# A minibinder along the strands of a YtkA-like domain

The binder covers a surface of the YtkA-like domain-containing protein built mostly from β-strands. An exposed strand edge offers backbone hydrogen bonds, hydrophobic side chains lie beside it, and charged residues dot the rim. All structures and binding outcomes here are computed, and none has been checked by experiment.

Target sequence: MADFTFKRGTTFLITCIVQDRTGVPVDLGRVRVAADLRDAQNTLIAPLEASVVPDQPGTYTLAYPGDTSGWPLTVLRTDVQFTDLDGTIMQTQTITIAVVDRVTQ

Starting binder, 92 residues: QRYRRSVYDEDGIPQLALIEEIVSSPRFGDLRVRIIPEQRNFEGDADLERRYDAIVARIEAVIRNSNDRAEMLRLLEEARGLVDEYVAKRRQ

Co-folded model of the target and the binder:
Amino acid sequence: MADFTFKRGTTFLITCIVQDRTGVPVDLGRVRVAADLRDAQNTLIAPLEASVVPDQPGTYTLAYPGDTSGWPLTVLRTDVQFTDLDGTIMQTQTITIAVVDRVTQ
Amino acid sequence: QRYRRSVYDEDGIPQLALIEEIVSSPRFGDLRVRIIPEQRNFEGDADLERRYDAIVARIEAVIRNSNDRAEMLRLLEEARGLVDEYVAKRRQ
């Protein structure tokens, strides 16, 4: 079962909130944030555009700026990658997204 | 460990899920990362979009400040109510 079901033609985005174990937000400083949606063959379907949320350290928005109506009807895979200035990488586990059509026409 | 919660999923409606995990970082130690995938479709209804965004902001504030599961469930029900309102409006 996929972690999220996405009806193509709508707008897709991910909000990512990074905290310590006690729930306090962590400012990662200058990091590159990236997330790619790929199919099971690792074909790039949708690179997301990352941005920081002003005045909310540790919060990032990753949004697809284009039309999603052409996305394939399959399970896409993504993860969120943070790369600091020293090249150290922090990466989430894989998230699965089932792309479907609307049932109601 | 992973943990999932979702707002109700009906055709053409906004929804979100909450995925939580602990990620080990050499620089920052163990971090709790909350990942909230979303879909939106208000088709130019700025009032519904603004009200939904406010609910999402409240959900994010609960995540940041309290981790209160009961409050989270209540806010998810509010989001569902707004989505039901949108669906009803579309079916007129």

Binder strand 3 pairs with the backbone of target T11, L13, T15, I17 and Q19. Strand 2 lies over target F4, M90, T92 and I95, while helix 1 reaches target I17 and Q56. Each mutant is built on the best design so far and compared with it.

## The strand edge and its flanks

R40I changes a binder arginine at the end of strand 3, whose backbone hydrogen-bonds to target T11. The prediction is that it may render the binder far less potent than the starting design. No reliable bound arrangement emerges. Isoleucine can make the same backbone bond, so the loss probably involves the side chain, though the contacts do not show how.

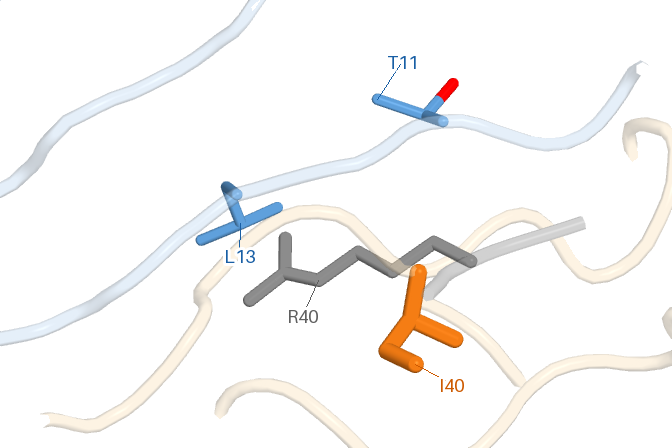
R40I overlaid on the earlier pose, with the old side chain in gray, the new one in orange, and target T11 and L13 in blue. Here and below, any dashes link polar atoms that lie close in one sampled model; the discussion ignores those that don't recur across predictions.

I22E puts an acid on binder strand 2, where isoleucine only grazes target R21. According to the prediction, it makes the binder no better or worse at holding the target. The glutamate finds no lasting partner despite the nearby positive charge, suggesting a peripheral position. I22 stays.

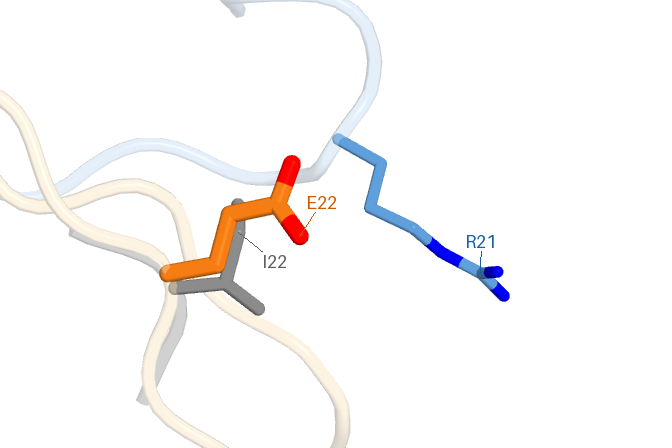
I22E beside target R21.

I63D alters a helix 1 residue that rests against target I17 and hydrogen-bonds through its backbone to target Q19. This mutant is expected to bind on par with the starting design. Aspartate keeps both contacts, which may be why so different a side chain is tolerated. It is not carried forward.

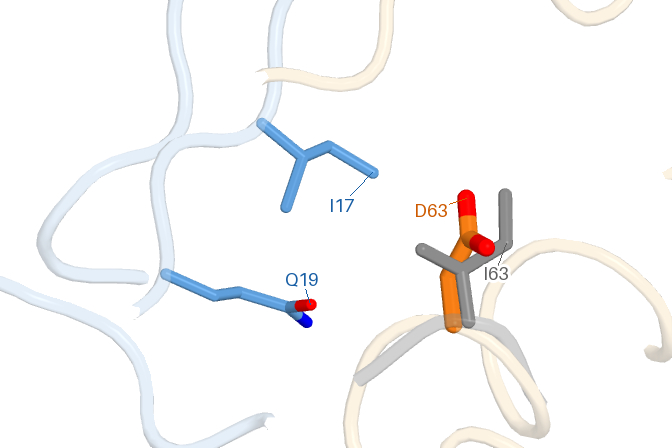
I63D with target I17 and Q19.

R64L replaces the next helix residue, which touches target Q56 and hydrogen-bonds to both Q56 and T59. Carrying it, the binder is predicted to attach far less firmly. The mutant cannot be placed on the target with confidence. Leucine's side chain makes no hydrogen bonds, so losing those polar links is a plausible cause.

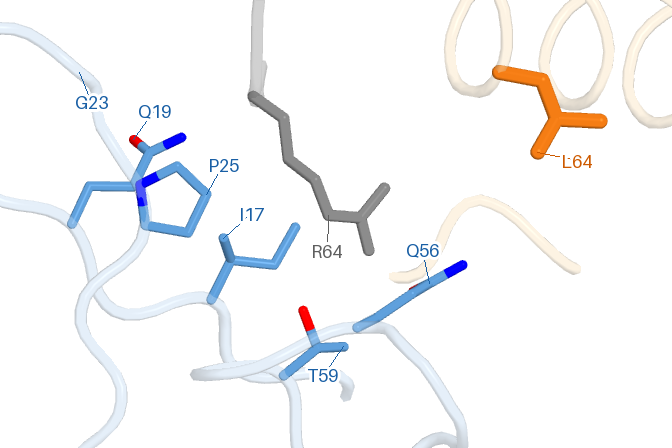
R64L overlaid on the earlier pose, near target I17, Q19, Q56 and T59.

## Along the paired strand

R34S shortens a strand 3 residue that pairs with the backbone of target I17 and hydrogen-bonds to target Q19. Swap it in and the design ends up a stronger binder in the model. Serine keeps the backbone pairing and gives up the bond to Q19, which instead gains bonds from binder R32 and the backbone of binder R64. Removing a bulky, positive side chain may let these arginines settle around the target glutamine. The R34S mutant becomes the best design so far.

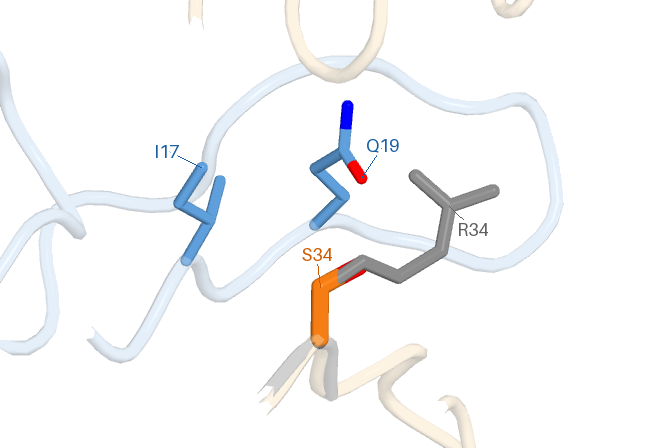
R34S with target I17 and Q19.

R40P returns to binder R40, which now lies against target T11 and L13 as well as pairing with the T11 backbone. Predicted affinity falls sharply relative to the R34S design. No dependable complex is found. Proline lacks an amide hydrogen and fits strands poorly, but since isoleucine also fails here, the absence of arginine's long, charged side chain may matter too.

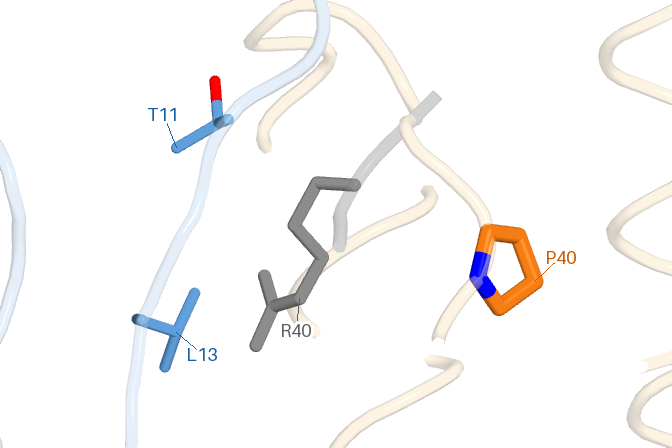
R40P overlaid on the earlier pose, beside target T11 and L13.

Q39N trims one carbon from a binder glutamine that contacts target F4 and F6 and hydrogen-bonds to the backbone of target K7. The model suggests it may leave the binder about equally potent. Asparagine keeps these contacts and adds a bond to the target T5 backbone, while its neighbors lose packing on target F12 and L13. The gain and losses may cancel, and Q39 stays.

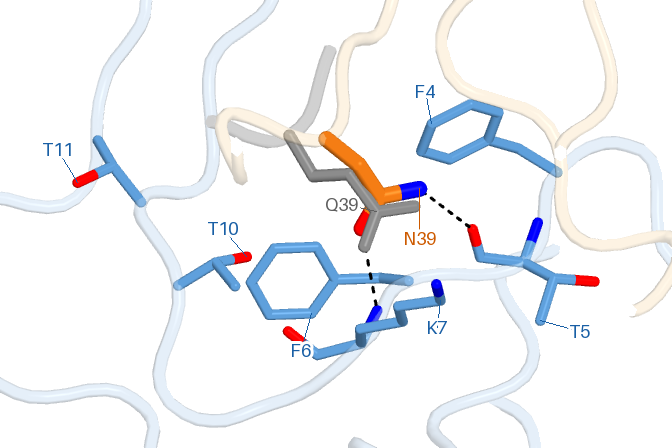
Q39N among target F4, T5, F6 and K7.

P37A removes a strand 3 proline that sits against target F4 and F12. By the prediction, the binder holds the target about as well as before. Alanine retains F4 and loses F12, so the latter contact seems dispensable here. The proline is kept.

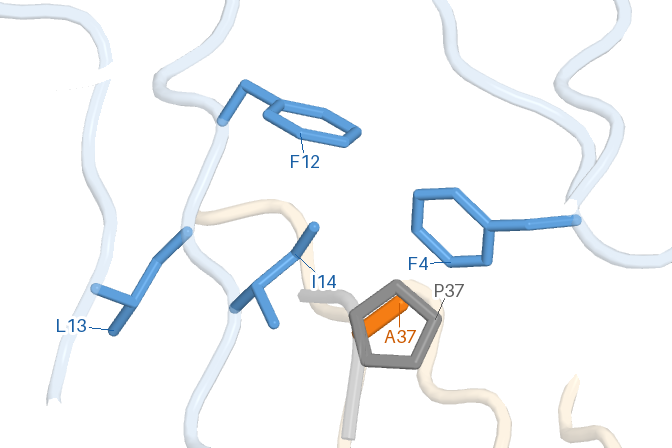
P37A with target F4, F12, L13 and I14.

L31I changes the branching of a binder leucine nestled among target V18, V26 and M90. The mutant is expected to show much weaker binding than the best design so far. Its position on the target becomes uncertain. Both residues are hydrophobic and equal in size, so shape is the likely issue: branching next to the backbone may fit this patch poorly.

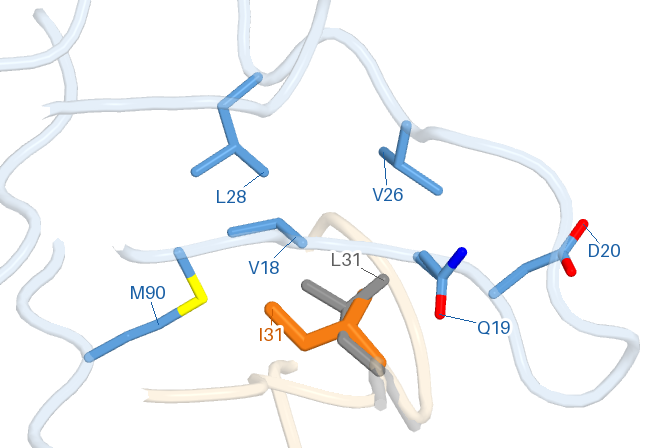
L31I with target V18, V26, L28 and M90.

Q39W puts a large aromatic ring where the binder glutamine meets target F4, F6 and the K7 backbone. With it, the binder is computed to attach with about equal firmness. Tryptophan spreads across target F4, T5, F6, F12, L13 and I14 and bonds to the T5 backbone, but binder R40 loses its pairing with target T11. The extra packing may be offset by a disturbed strand end. The mutation is not kept.

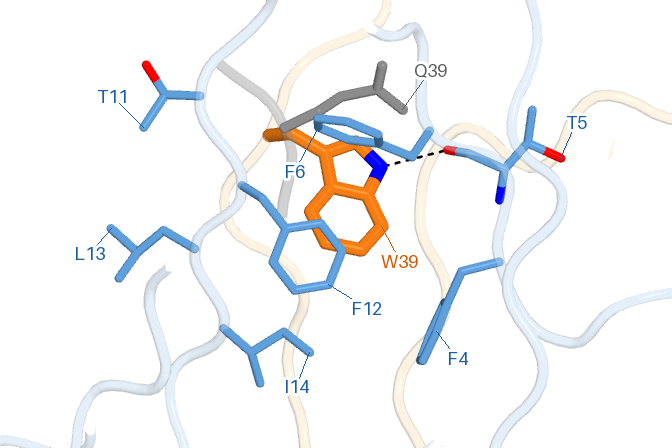
Q39W among target F4, T5, F6, F12, L13 and I14.

E38A truncates a binder glutamate that both pairs with the backbone of target L13 and leans against that residue. Swap in alanine and the modelled design ends up a far weaker binder. The backbone bond survives, but the packing goes and the binder shifts, losing contacts from its R4, A17 and R32 to target D3, F4 and Q19, respectively. The glutamate side chain probably helps keep the binder seated.

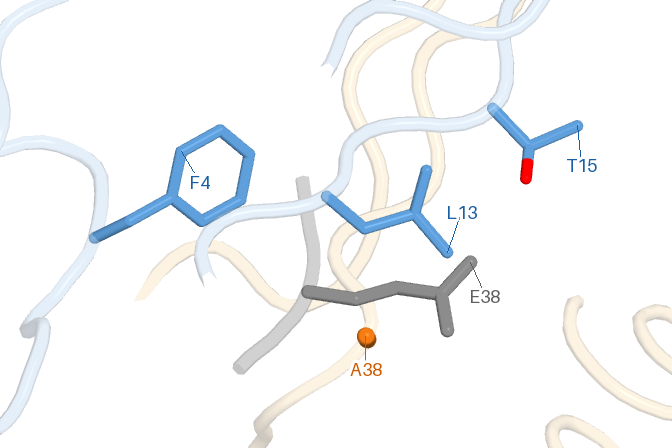
E38A with target F4, L13 and T15.

## Around the target's M90 and T92

V23E introduces a charge on binder strand 2, where valine covers target M90 and T92. Computed affinity drops steeply against the best design so far. The model settles on no convincing complex. Burying a carboxylate against methionine would cost it its surrounding water without supplying a countercharge, a likely reason for the drop.

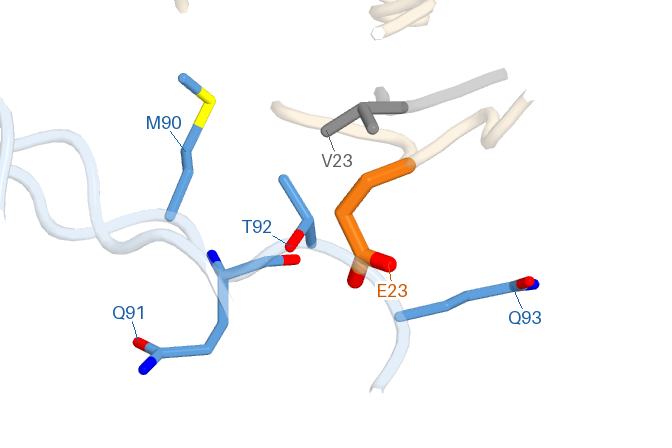
V23E with target M90, Q91, T92 and Q93.

R27K changes a binder loop arginine that has no stable target contact in the R34S design. The prediction suggests it may leave potency essentially unchanged. Lysine forms a salt bridge with target D84, but an ion pair on a loop may add little when water competes for both charges. R27 stays.

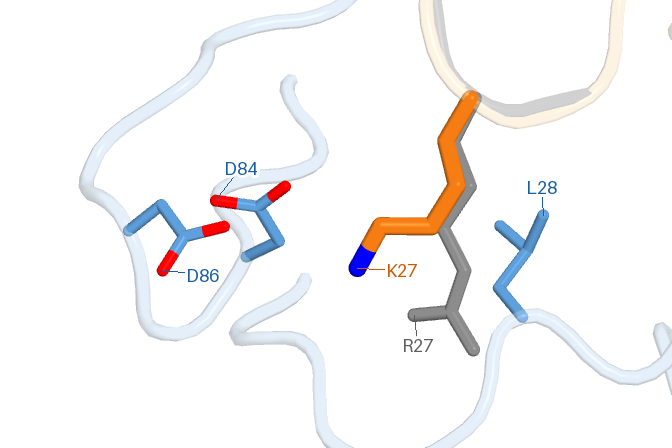
R27K near target L28, D84 and D86.

I35L reshapes a strand 3 side chain that rests on target T92 and I95. According to the model, the binder is neither better nor worse at holding the target. Leucine contacts target I14, C16 and V80 instead, apparently trading one largely nonpolar patch for a comparable one. I35 is retained.

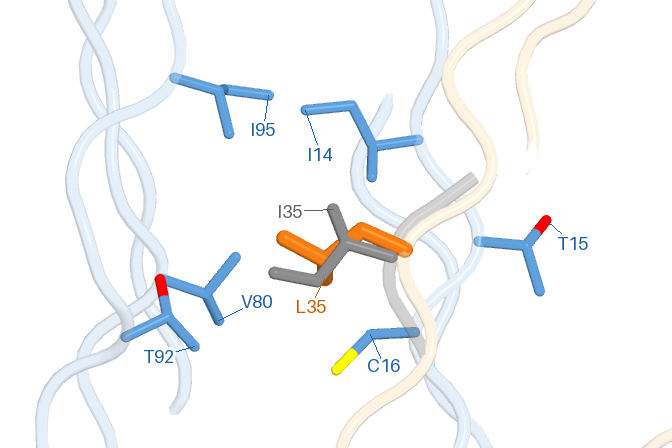
I35L among target I14, C16, V80, T92 and I95.

## The strand pairing and the adjoining sheet

S34D adds a charge where the binder serine pairs with the backbone of target I17. This mutant is predicted to bind far more weakly than the best design so far. No trustworthy binding mode remains. With serine ahead of both arginine and aspartate, the site may prefer a small, neutral residue, and aspartate's poor fit in β-strands could add to the penalty.

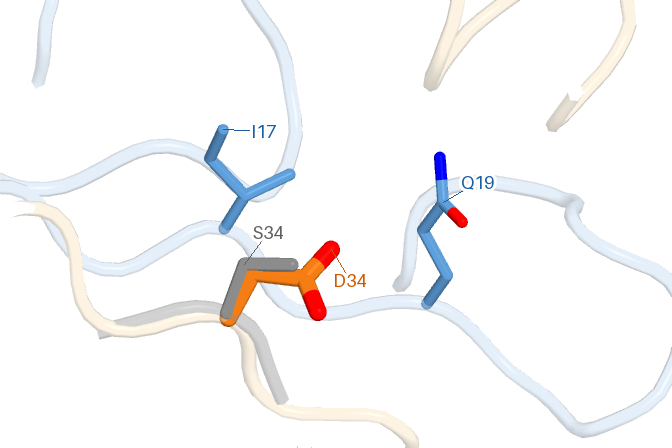
S34D with target I17 and Q19.

P14F replaces a proline on binder strand 2 that touches target F4. Carrying it, the binder is predicted to attach more firmly. The phenylalanine itself has no persistent target contact, but binder Y8 now meets target T5, the backbone of binder E10 bonds to target K7, and binder Q39 reaches target T10. The benefit seems indirect, perhaps because removing proline lets the preceding loop rearrange. R34S+P14F becomes the best design so far.

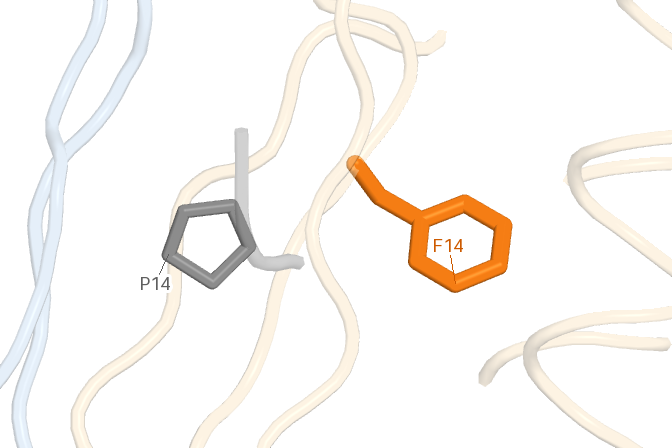
P14F with the old binder overlaid on the new pose and no target residue close enough to be drawn.

Q39N is now made on R34S+P14F, where the binder glutamine touches target F4, F6 and T10 and bonds to the K7 backbone. Predicted affinity decreases greatly. Asparagine keeps only F6, binder Y8 leaves target T5, and binder R40 loses its pairing with target T11. The same mutation is neutral without P14F, so the new arrangement may depend on glutamine's longer reach.

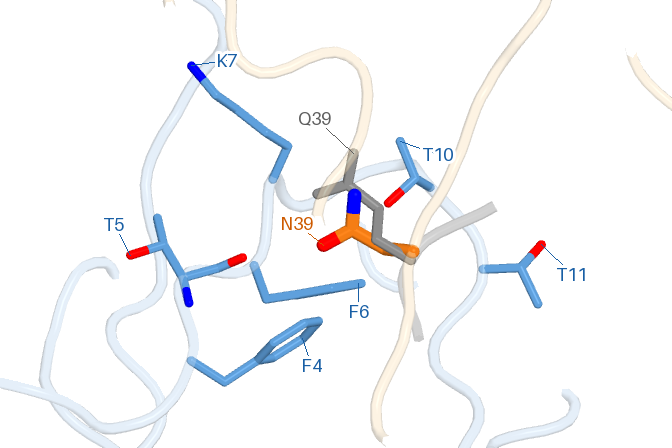
Q39N with target F4, F6, K7, T10 and T11.

V23L enlarges the binder valine lying on target M90 and T92. The model indicates it may render the binder far less potent than the best design so far. Leucine keeps T92 but loses M90, and binder F28 comes away from target V26. Together with V23E, this suggests that the site needs valine's compact, branched shape as well as its hydrophobicity.

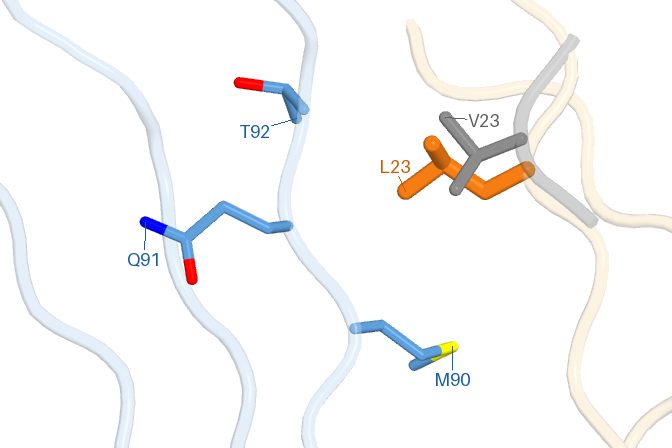
V23L with target M90, Q91 and T92.

## The whole interface

The best design overall is R34S+P14F. It is predicted to bind far better than the starting design, and its interface is modelled with confidence.

Final sequence: QRYRRSVYDEDGIFQLALIEEIVSSPRFGDLRVSIIPEQRNFEGDADLERRYDAIVARIEAVIRNSNDRAEMLRLLEEARGLVDEYVAKRRQ

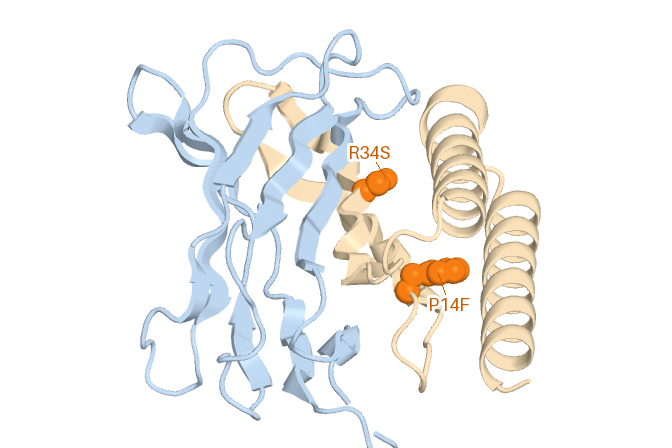
The final complex, with the target in pale blue, the binder in pale orange, and the side chains changed by R34S+P14F as orange spheres.

The predictions favor a binder strand that pairs with the target's edge from T11 to Q19, through the backbones of binder positions 32, 34, 36, 38 and 40. Side chains on that strand matter too: small, neutral serine does best at 34, while the long E38 and R40 lie against target L13. Beside the strand, the predictions favor closely fitting hydrophobic residues, with binder V23 on target M90 and T92, and binder L31 among target V18, V26 and M90. Binder R64 supplies hydrogen bonds to target Q56 and T59. Phenylalanine is preferred to proline at binder position 14, and with it in place, glutamine is preferred to asparagine at 39.

Binder positions 22, 27, 35, 37 and 63 each tolerate the one substitution tried, without predicted gain. The changes to avoid are an acid at 23 or 34, alanine at 38, isoleucine or proline at 40, leucine at 64, and even the conservative V23L and L31I. In these models, the target favors side chains that fit precisely and keep the paired strand seated, and added bulk or an extra salt bridge is no guarantee of improvement.